The target is adenylate kinase from Magnetococcus marinus.

Target sequence: MKVVLMGPPGAGKGTQARKISEKYGIPQLSTGDMLRAAVAAGSEVGLRAKAAMESGSLVTDEIVLGIIQDRTDEADCDQGYLLDGFPRTLAQAEGLDAMLAKRNQSIDVVIDIKVEDEPLVARITGRSSCEKCGEGYHDSFKPSAQPNVCDKCSGTLKRRADDNADTVRNRLEVYHKQTAPLIGYYDAKGLLKEVDGMQEMGKVLEDLCAILG

Starting minibinder sequence: MITLKEFLELLEKEPDDAKKIASDVLSEEEIVELTKEFLRELRESEKYEEYKEKMKEVMIEFQFDRFQ

Modelled complex:
Amino acid sequence: MKVVLMGPPGAGKGTQARKISEKYGIPQLSTGDMLRAAVAAGSEVGLRAKAAMESGSLVTDEIVLGIIQDRTDEADCDQGYLLDGFPRTLAQAEGLDAMLAKRNQSIDVVIDIKVEDEPLVARITGRSSCEKCGEGYHDSFKPSAQPNVCDKCSGTLKRRADDNADTVRNRLEVYHKQTAPLIGYYDAKGLLKEVDGMQEMGKVLEDLCAILG
Amino acid sequence: MITLKEFLELLEKEPDDAKKIASDVLSEEEIVELTKEFLRELRESEKYEEYKEKMKEVMIEFQFDRFQ
Repeated sequence: MKVVLMGPPGAGKGTQARKISEKYGIPQLSTGDMLRAAVAAGSEVGLRAKAAMESGSLVTDEIVLGIIQDRTDEADCDQGYLLDGFPRTLAQAEGLDAMLAKRNQSIDVVIDIKVEDEPLVARITGRSSCEKCGEGYHDSFKPSAQPNVCDKCSGTLKRRADDNADTVRNRLEVYHKQTAPLIGYYDAKGLLKEVDGMQEMGKVLEDLCAILG
Repeated sequence: MITLKEFLELLEKEPDDAKKIASDVLSEEEIVELTKEFLRELRESEKYEEYKEKMKEVMIEFQFDRFQ
């Protein structure tokens, strides 16, 4: 069972991917993690990726596909796998299909977790954590009793520098622009399924499992 | 656009913030140009290898992790 999971940043995609991986006994394959592992192992494709980054270049689709090919040849991928964060472009999707076709394989389903932008902006921009103990808060969903003060240890609450609304909206704009052709590509192949990501996490997981069988 | 000096200061003080700011603010052209400037300007620095490792993580965040 070969699955592509899509969704905007902050949509809970990673948590859902981990739960699916545990339930079905298939690995969650994130591109960054696969790349780090390949570099650490010193594989041929890993060394090519390292050389690209050390020269100030982006890692090419050819190198990324080589890393995915090596990773999906491992025994824990025999029952399938979940791709998280790849493909992100039409060229990458076409390259992935070509790589799999050489092995008489194909992607079985592409699932798009749908989340509205403004609720997602609100979720990301409202979060904070205690700099002292790490306790998590949210302006609306889990507010502290006193502004900017941790309920647990009285430490100061901090926000990440990139959690401002303009930054989050820009990131979402990039996501939507990149994924629109990709959604059309997989929809035309009859592989695309959509899930309402606005639901609570357990209901989202329930819908994902209904699709996967 | 953030300067090399500003980015290096951020990378030293708040490396996770540096990765996120690079990935959320910079275009592909800008991150590539910043990385080339970094390699050109700092290759003789005593901290060059340390900065190179940190910059590799910035590139991985920019190209891959930010989309997860």

All structures and effects on binding described here come from computation, not from experiment.

In round 1, M1R+D17E+K20Y+D24A is predicted to diminish binding, so the starting design remains the baseline. In binder helix 2, the replacements remove K20 from beside the like-charged target R160 and R171, but also remove the salt bridge from binder D24 to R171. The variant cannot be placed reliably, so the cause is unclear.

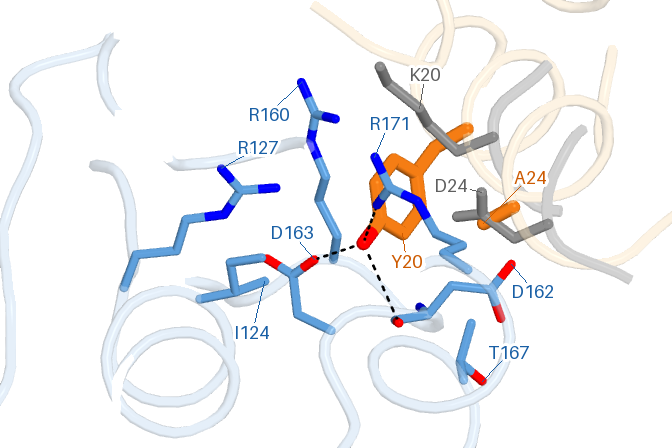
K20Y+D24A near target R160, D162 and R171, with old side chains in gray, new ones in orange and target residues in blue. Dashes in these pictures mark polar contacts in a single prediction; the description keeps to bonds found in a majority of the models.

Round 2 tests D17M+F64Y+D65Y+Q68S, which is predicted to destabilize the complex greatly and is dropped. In the baseline, binder F64 sits among target T31, G32, L35, V59 and V64, and binder D65 pairs with target R36. A hydroxyl in that largely nonpolar pocket and the loss of the charge pair could both hurt, although the new geometry is uncertain.

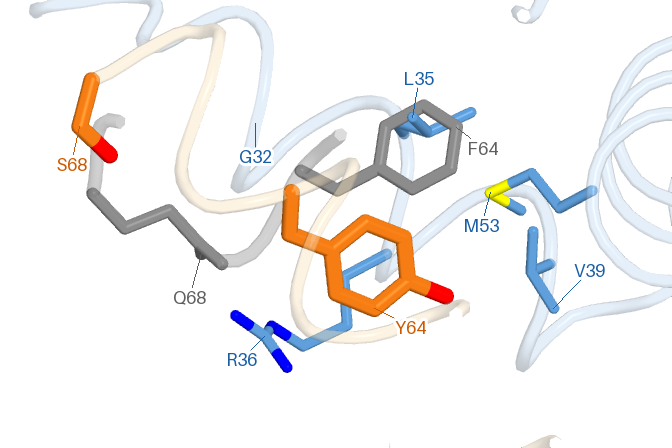
F64Y+Q68S near target G32, L35 and R36, with the old binder superposed on the new pose.

V32L+L39M+I60E+F67D, in round 3, is predicted to diminish binding sharply, and the baseline stands. Binder I60 originally rests against target L35, R36 and M53, and binder F67 against target R88 and Q178. No dependable arrangement emerges for the variant, but carboxylates are plausibly poor substitutes for these hydrophobic side chains.

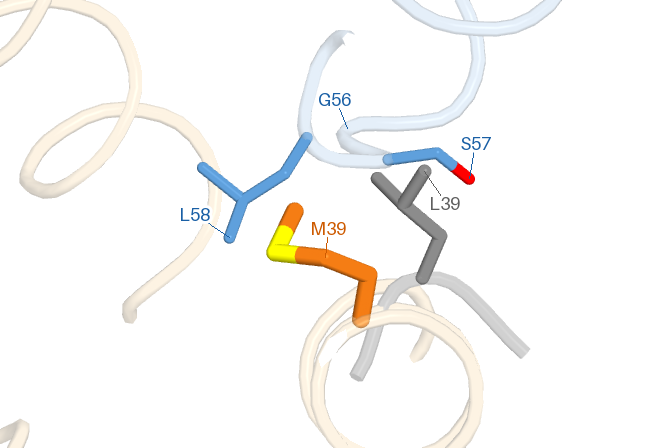
L39M beside target G56, S57 and L58, with the old binder overlaid on the new pose.

In round 4, K20Y+D24A+K56I+E61Y is predicted to boost binding and becomes the baseline. Binder Y20 lies against target R160 and D162, and binder A24 meets target A161. Binder I56 keeps contact with target M53 and E54 without placing a positive charge near target K50, while binder K52 takes over the salt bridge to E54. Binder position 61, previously unengaged, now hydrogen-bonds to target R160 and D162. Reduced repulsion and the new bonds may both contribute. Since K20Y+D24A also appears in round 1, that pair does not guarantee a gain.

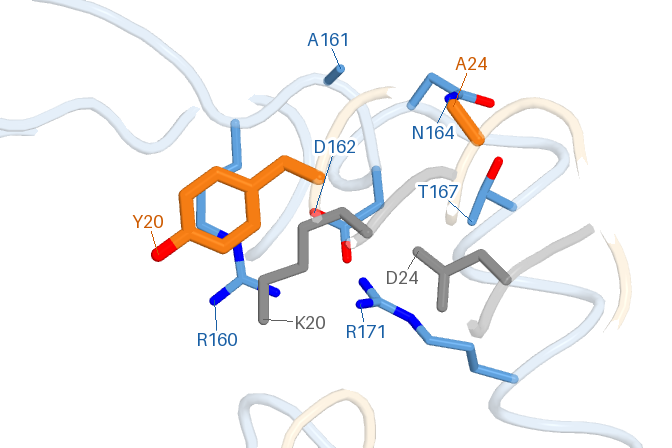
K20Y+D24A with target R160, A161, D162 and R171.

Round 5 introduces E14D+D17E+I21Y+E44K, which is predicted to stabilize the complex and is carried forward. Binder position 17 exchanges a salt bridge with target K158 for glancing contact with R159 and A161, and binder Y21 only grazes A161. The other two sites have no lasting target partner. Binder I56 gains contact with target K50, but these changes do not clearly explain the improvement.

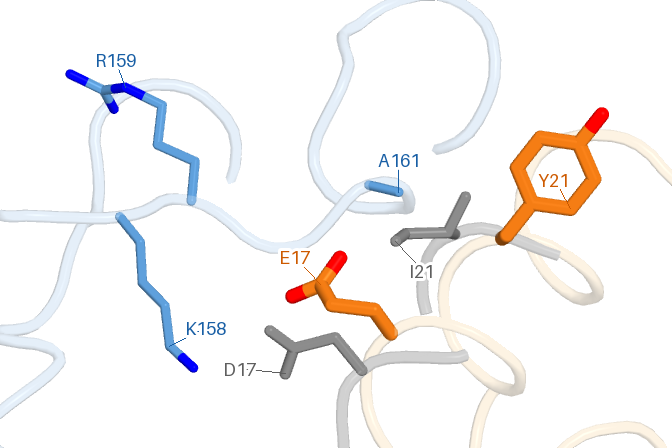
D17E+I21Y beside target K158, R159 and A161.

With D16E+S23A+V25T+K36R in round 6, predicted binding is essentially unchanged, and the baseline is kept. Binder A23 lacks the hydroxyl that bonds to target D162, whereas binder R36 adds hydrogen bonds to target S57 and the G56 backbone. The loss and gain may offset each other.

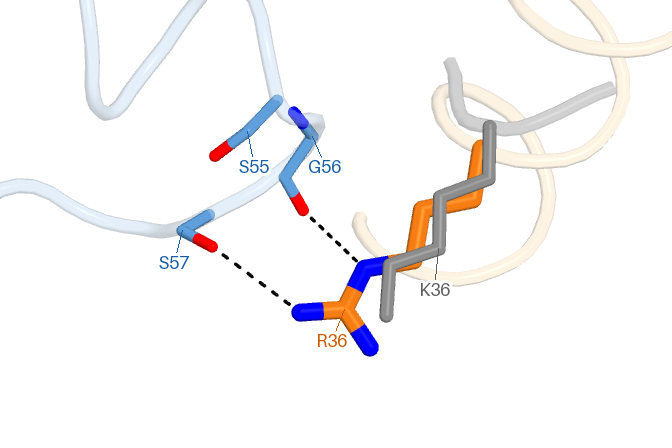
Binder K36R next to target S55, G56 and S57.

Round 7 applies Y20I+Y61E, which is predicted to destabilize the complex severely and is discarded. Binder I20 still meets target A161 and D162 but no longer R160. Binder E61 loses the tyrosine's hydrogen bonds to R160 and D162, and binder S23 also lets go of D162. This suggests that the hold on this target loop matters, without separating the roles of the two tyrosines.

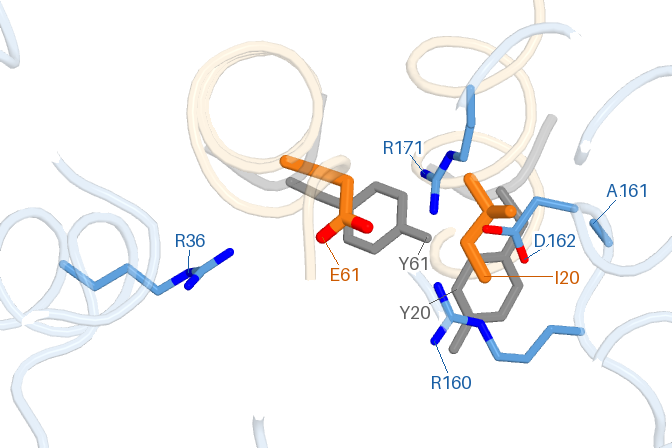
Y20I+Y61E among target R36, R160, A161 and D162.

Y21W+Q68K, in round 8, is predicted to leave stability about the same and is not adopted. Either aromatic residue at binder position 21 only brushes target A161. At the binder's C terminus, hydrogen bonds to target K13 and the D84 backbone give way to one with S30, suggesting that this end can accept different polar partners.

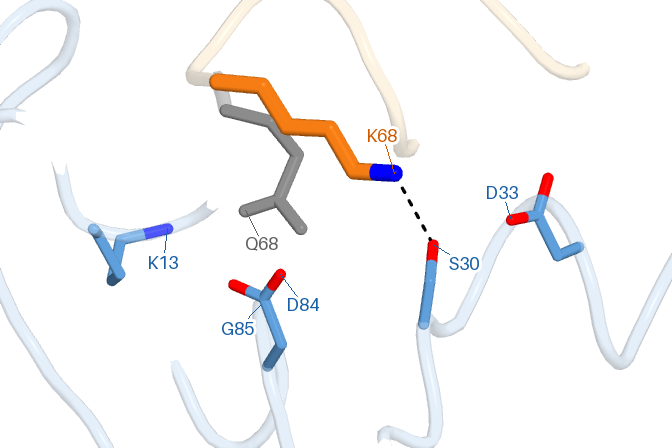
Q68K with target K13, S30 and D84.

In round 9, V32S+I56Y+I60L+Q63V is predicted to diminish binding greatly, so the baseline holds. Binder V63 loses the glutamine's packing against target L58 and V59 and its hydrogen bond to the V59 backbone. Binder S32 bonds to the target G56 backbone but leaves L58, and binder L60 no longer reaches target G32 or M53. Although binder Y56 adds contact with target E54, thinner coverage of this hydrophobic patch is a likely cause.

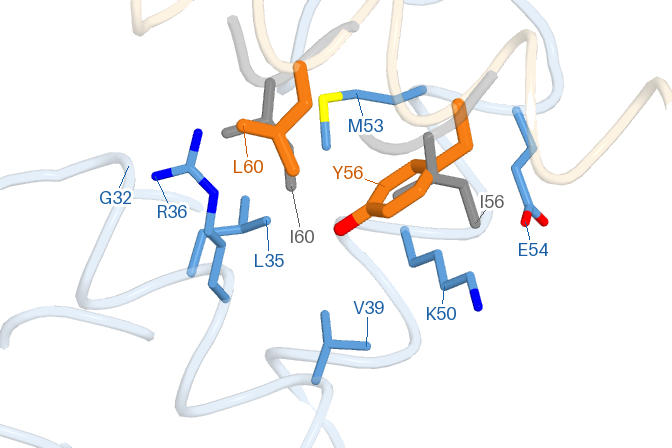
I56Y+I60L against target L35, R36, K50, M53 and E54.

Round 10 brings T3S+Y20A+M59F+F62Y, which is predicted to destabilize the complex and is set aside. Binder F59 extends from target M53 to G56, S57 and L58, but binder V32 loses L58, and binder A20 falls short of target R160. Binder positions 3 and 62 stay unengaged. The lost packing may outweigh whatever the new ring offers.

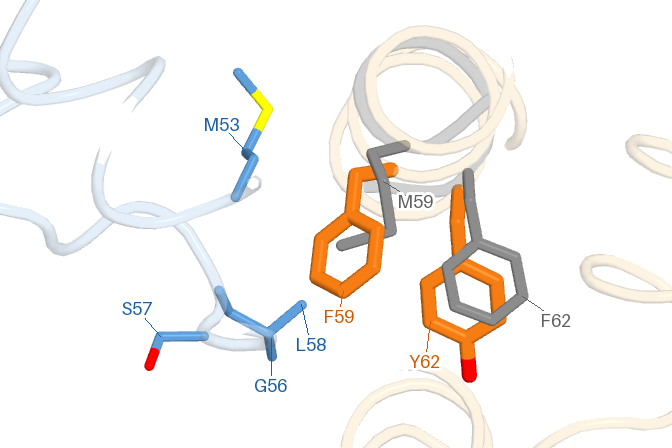
M59F+F62Y with target M53, G56, S57 and L58.

For S23W+E57D in round 11, the prediction is a strongly destabilized complex, and neither replacement is kept. Binder D57 preserves the salt bridge to target R36. Binder W23, however, gives up the hydrogen bond to target D162 and lies against P9 and R171, while neighboring helix 2 contacts shift. The bulky indole is the likelier cause, though it is not tested alone.

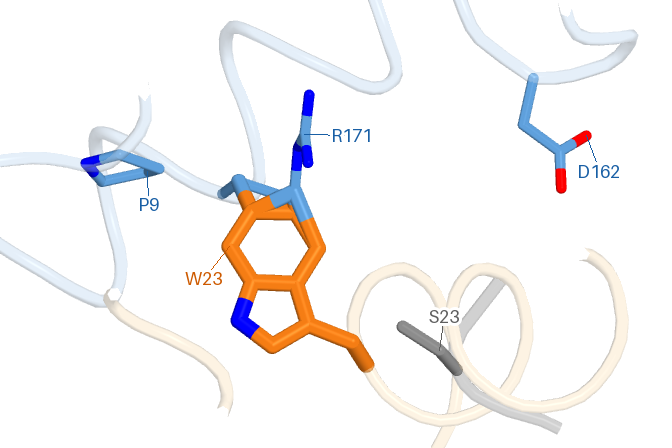
S23W among target P9, D162 and R171.

Round 12 examines Y20D+V32Y+K52Y+D65W, which is predicted to diminish binding steeply and is rejected. The replacements remove the charges that pair binder K52 with target E54 and binder D65 with target R36. They also put an acid where binder Y20 touches target D162. Any of these could be costly, but the modelled placement is too uncertain to tell.

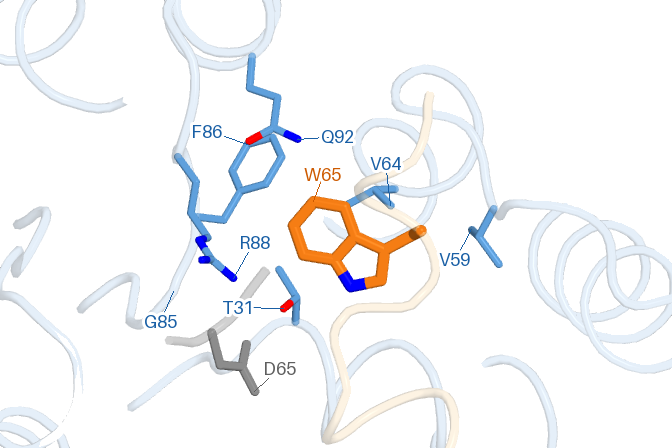
D65W near target T31, V59, F86 and R88, with the old binder superposed on the new pose.

In round 13, L34F+L42A is predicted to boost binding greatly and becomes the baseline. Both positions lie in binder helix 3, and neither makes persistent contact with the target before or after. The only contact change is that binder K36 leaves target G56, which does not explain the result. An effect on how the binder's own helices pack is possible but conjectural.

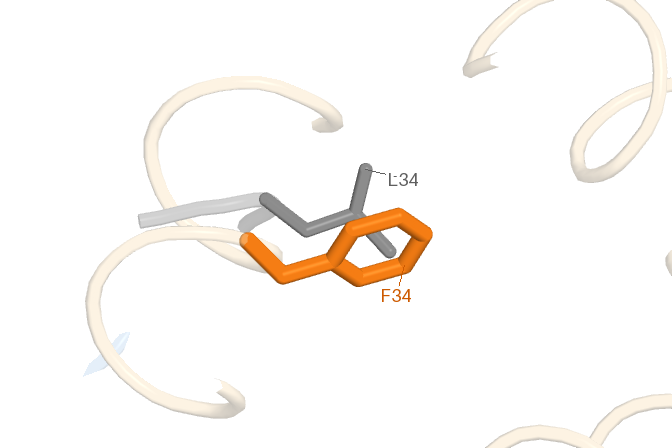
L34F, with no target residue near enough to be drawn.

V32S+Q63M+F64K+R66V, in round 14, is predicted to destabilize the complex heavily and goes no further. Binder Q63 loses the amide that bonds to the target V59 backbone, and a charged side chain replaces binder F64 in its nonpolar pocket. Binder V32 and R66, which lean on target L58 and R171 respectively, both shrink. These are plausible penalties, although the variant's contacts cannot be assigned with confidence.

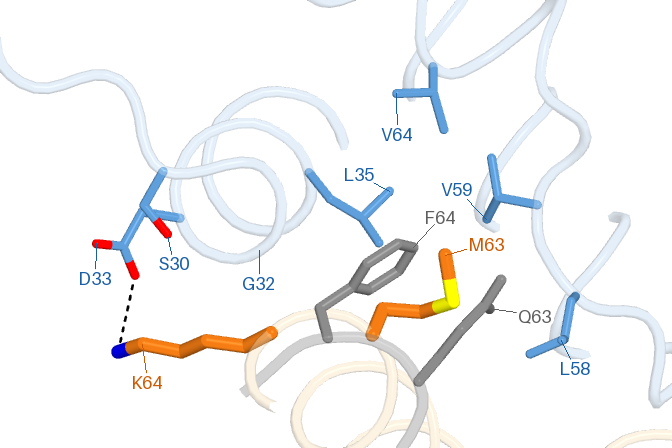
Q63M+F64K near target L35, L58, V59 and V64.

Round 15 makes T35V+E46P, with no appreciable change in predicted binding, and the baseline stays. Binder V35 covers target G56 as the similarly shaped threonine does, so the hydroxyl appears dispensable. Binder position 46 lies in a loop and engages the target in neither form.

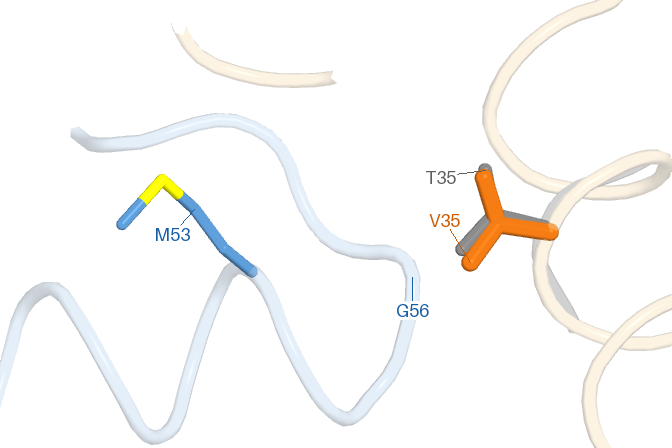
T35V beside target M53 and G56.

In round 16, T3S+Y20R+M59R+Y61D is predicted to leave the complex about as stable as before and is not retained. Binder D61 loses the hydrogen bonds to target R160 and D162, and binder R20 keeps contact with both while bringing like charge near R160. Meanwhile, binder R59 gains hydrogen bonds to the backbone of target M53, G56 and S57. These may compensate, and Y20 and Y61 are evidently not required in every context.

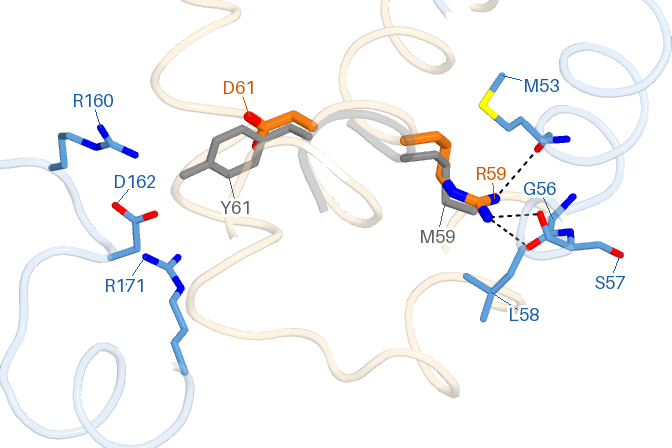
M59R+Y61D with target M53, G56, S57, R160 and D162.

Round 17 tests D14E+Y20R+A24K+S27T, which is predicted to diminish binding and is dropped. Binder R20 again sits near target R160, binder K24 trades the alanine's packing against target A161 and D162 for faint contact with N164 and T167, and binder S23 loses its bond to D162. Added bulk and positive charge may loosen helix 2, here without the new bonds from binder R59.

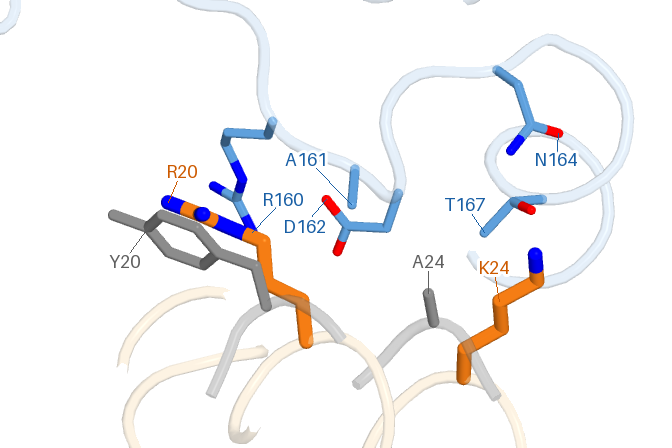
Y20R+A24K near target R160, A161, D162, N164 and T167.

The best design is the baseline from round 13, which is predicted to bind far better than the start. It combines K20Y+D24A+K56I+E61Y, E14D+D17E+I21Y+E44K and L34F+L42A.

Final sequence: MITLKEFLELLEKDPDEAKYYASAVLSEEEIVEFTKEFLREARKSEKYEEYKEKMIEVMIYFQFDRFQ

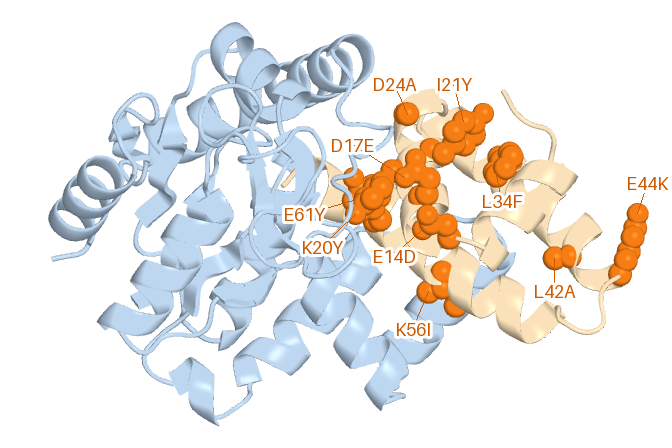
The final complex, with the target in pale blue, the binder in pale orange and side chains that differ from the start as orange spheres.

The predictions favor a binder whose helix 4 covers the target's hydrophobic surface around L35, M53, L58, V59 and V64. Binder I56, M59, I60 and F64 supply nonpolar side chains, supported by V32 from helix 3, while the amide of binder Q63 bonds to the target backbone. Around this patch, acids at binder positions 57 and 65 pair with target R36. At the target's R160 to D162 loop, the favored arrangement has tyrosines at binder positions 20 and 61, a small hydrogen-bonding residue at 23 and alanine at 24. Binder F34 and A42 are favored as a pair despite lying outside the interface, and positions 21, 35 and 68 tolerate some variation.

The predictions disfavor sets of replacements that put charge at binder positions 60, 64 or 67, remove the amide at 63 or the acid at 65, add bulk at 23 or 24, or give up contact with target R160 and D162 without compensation. Because every round changes several residues, these preferences for individual positions remain inferences.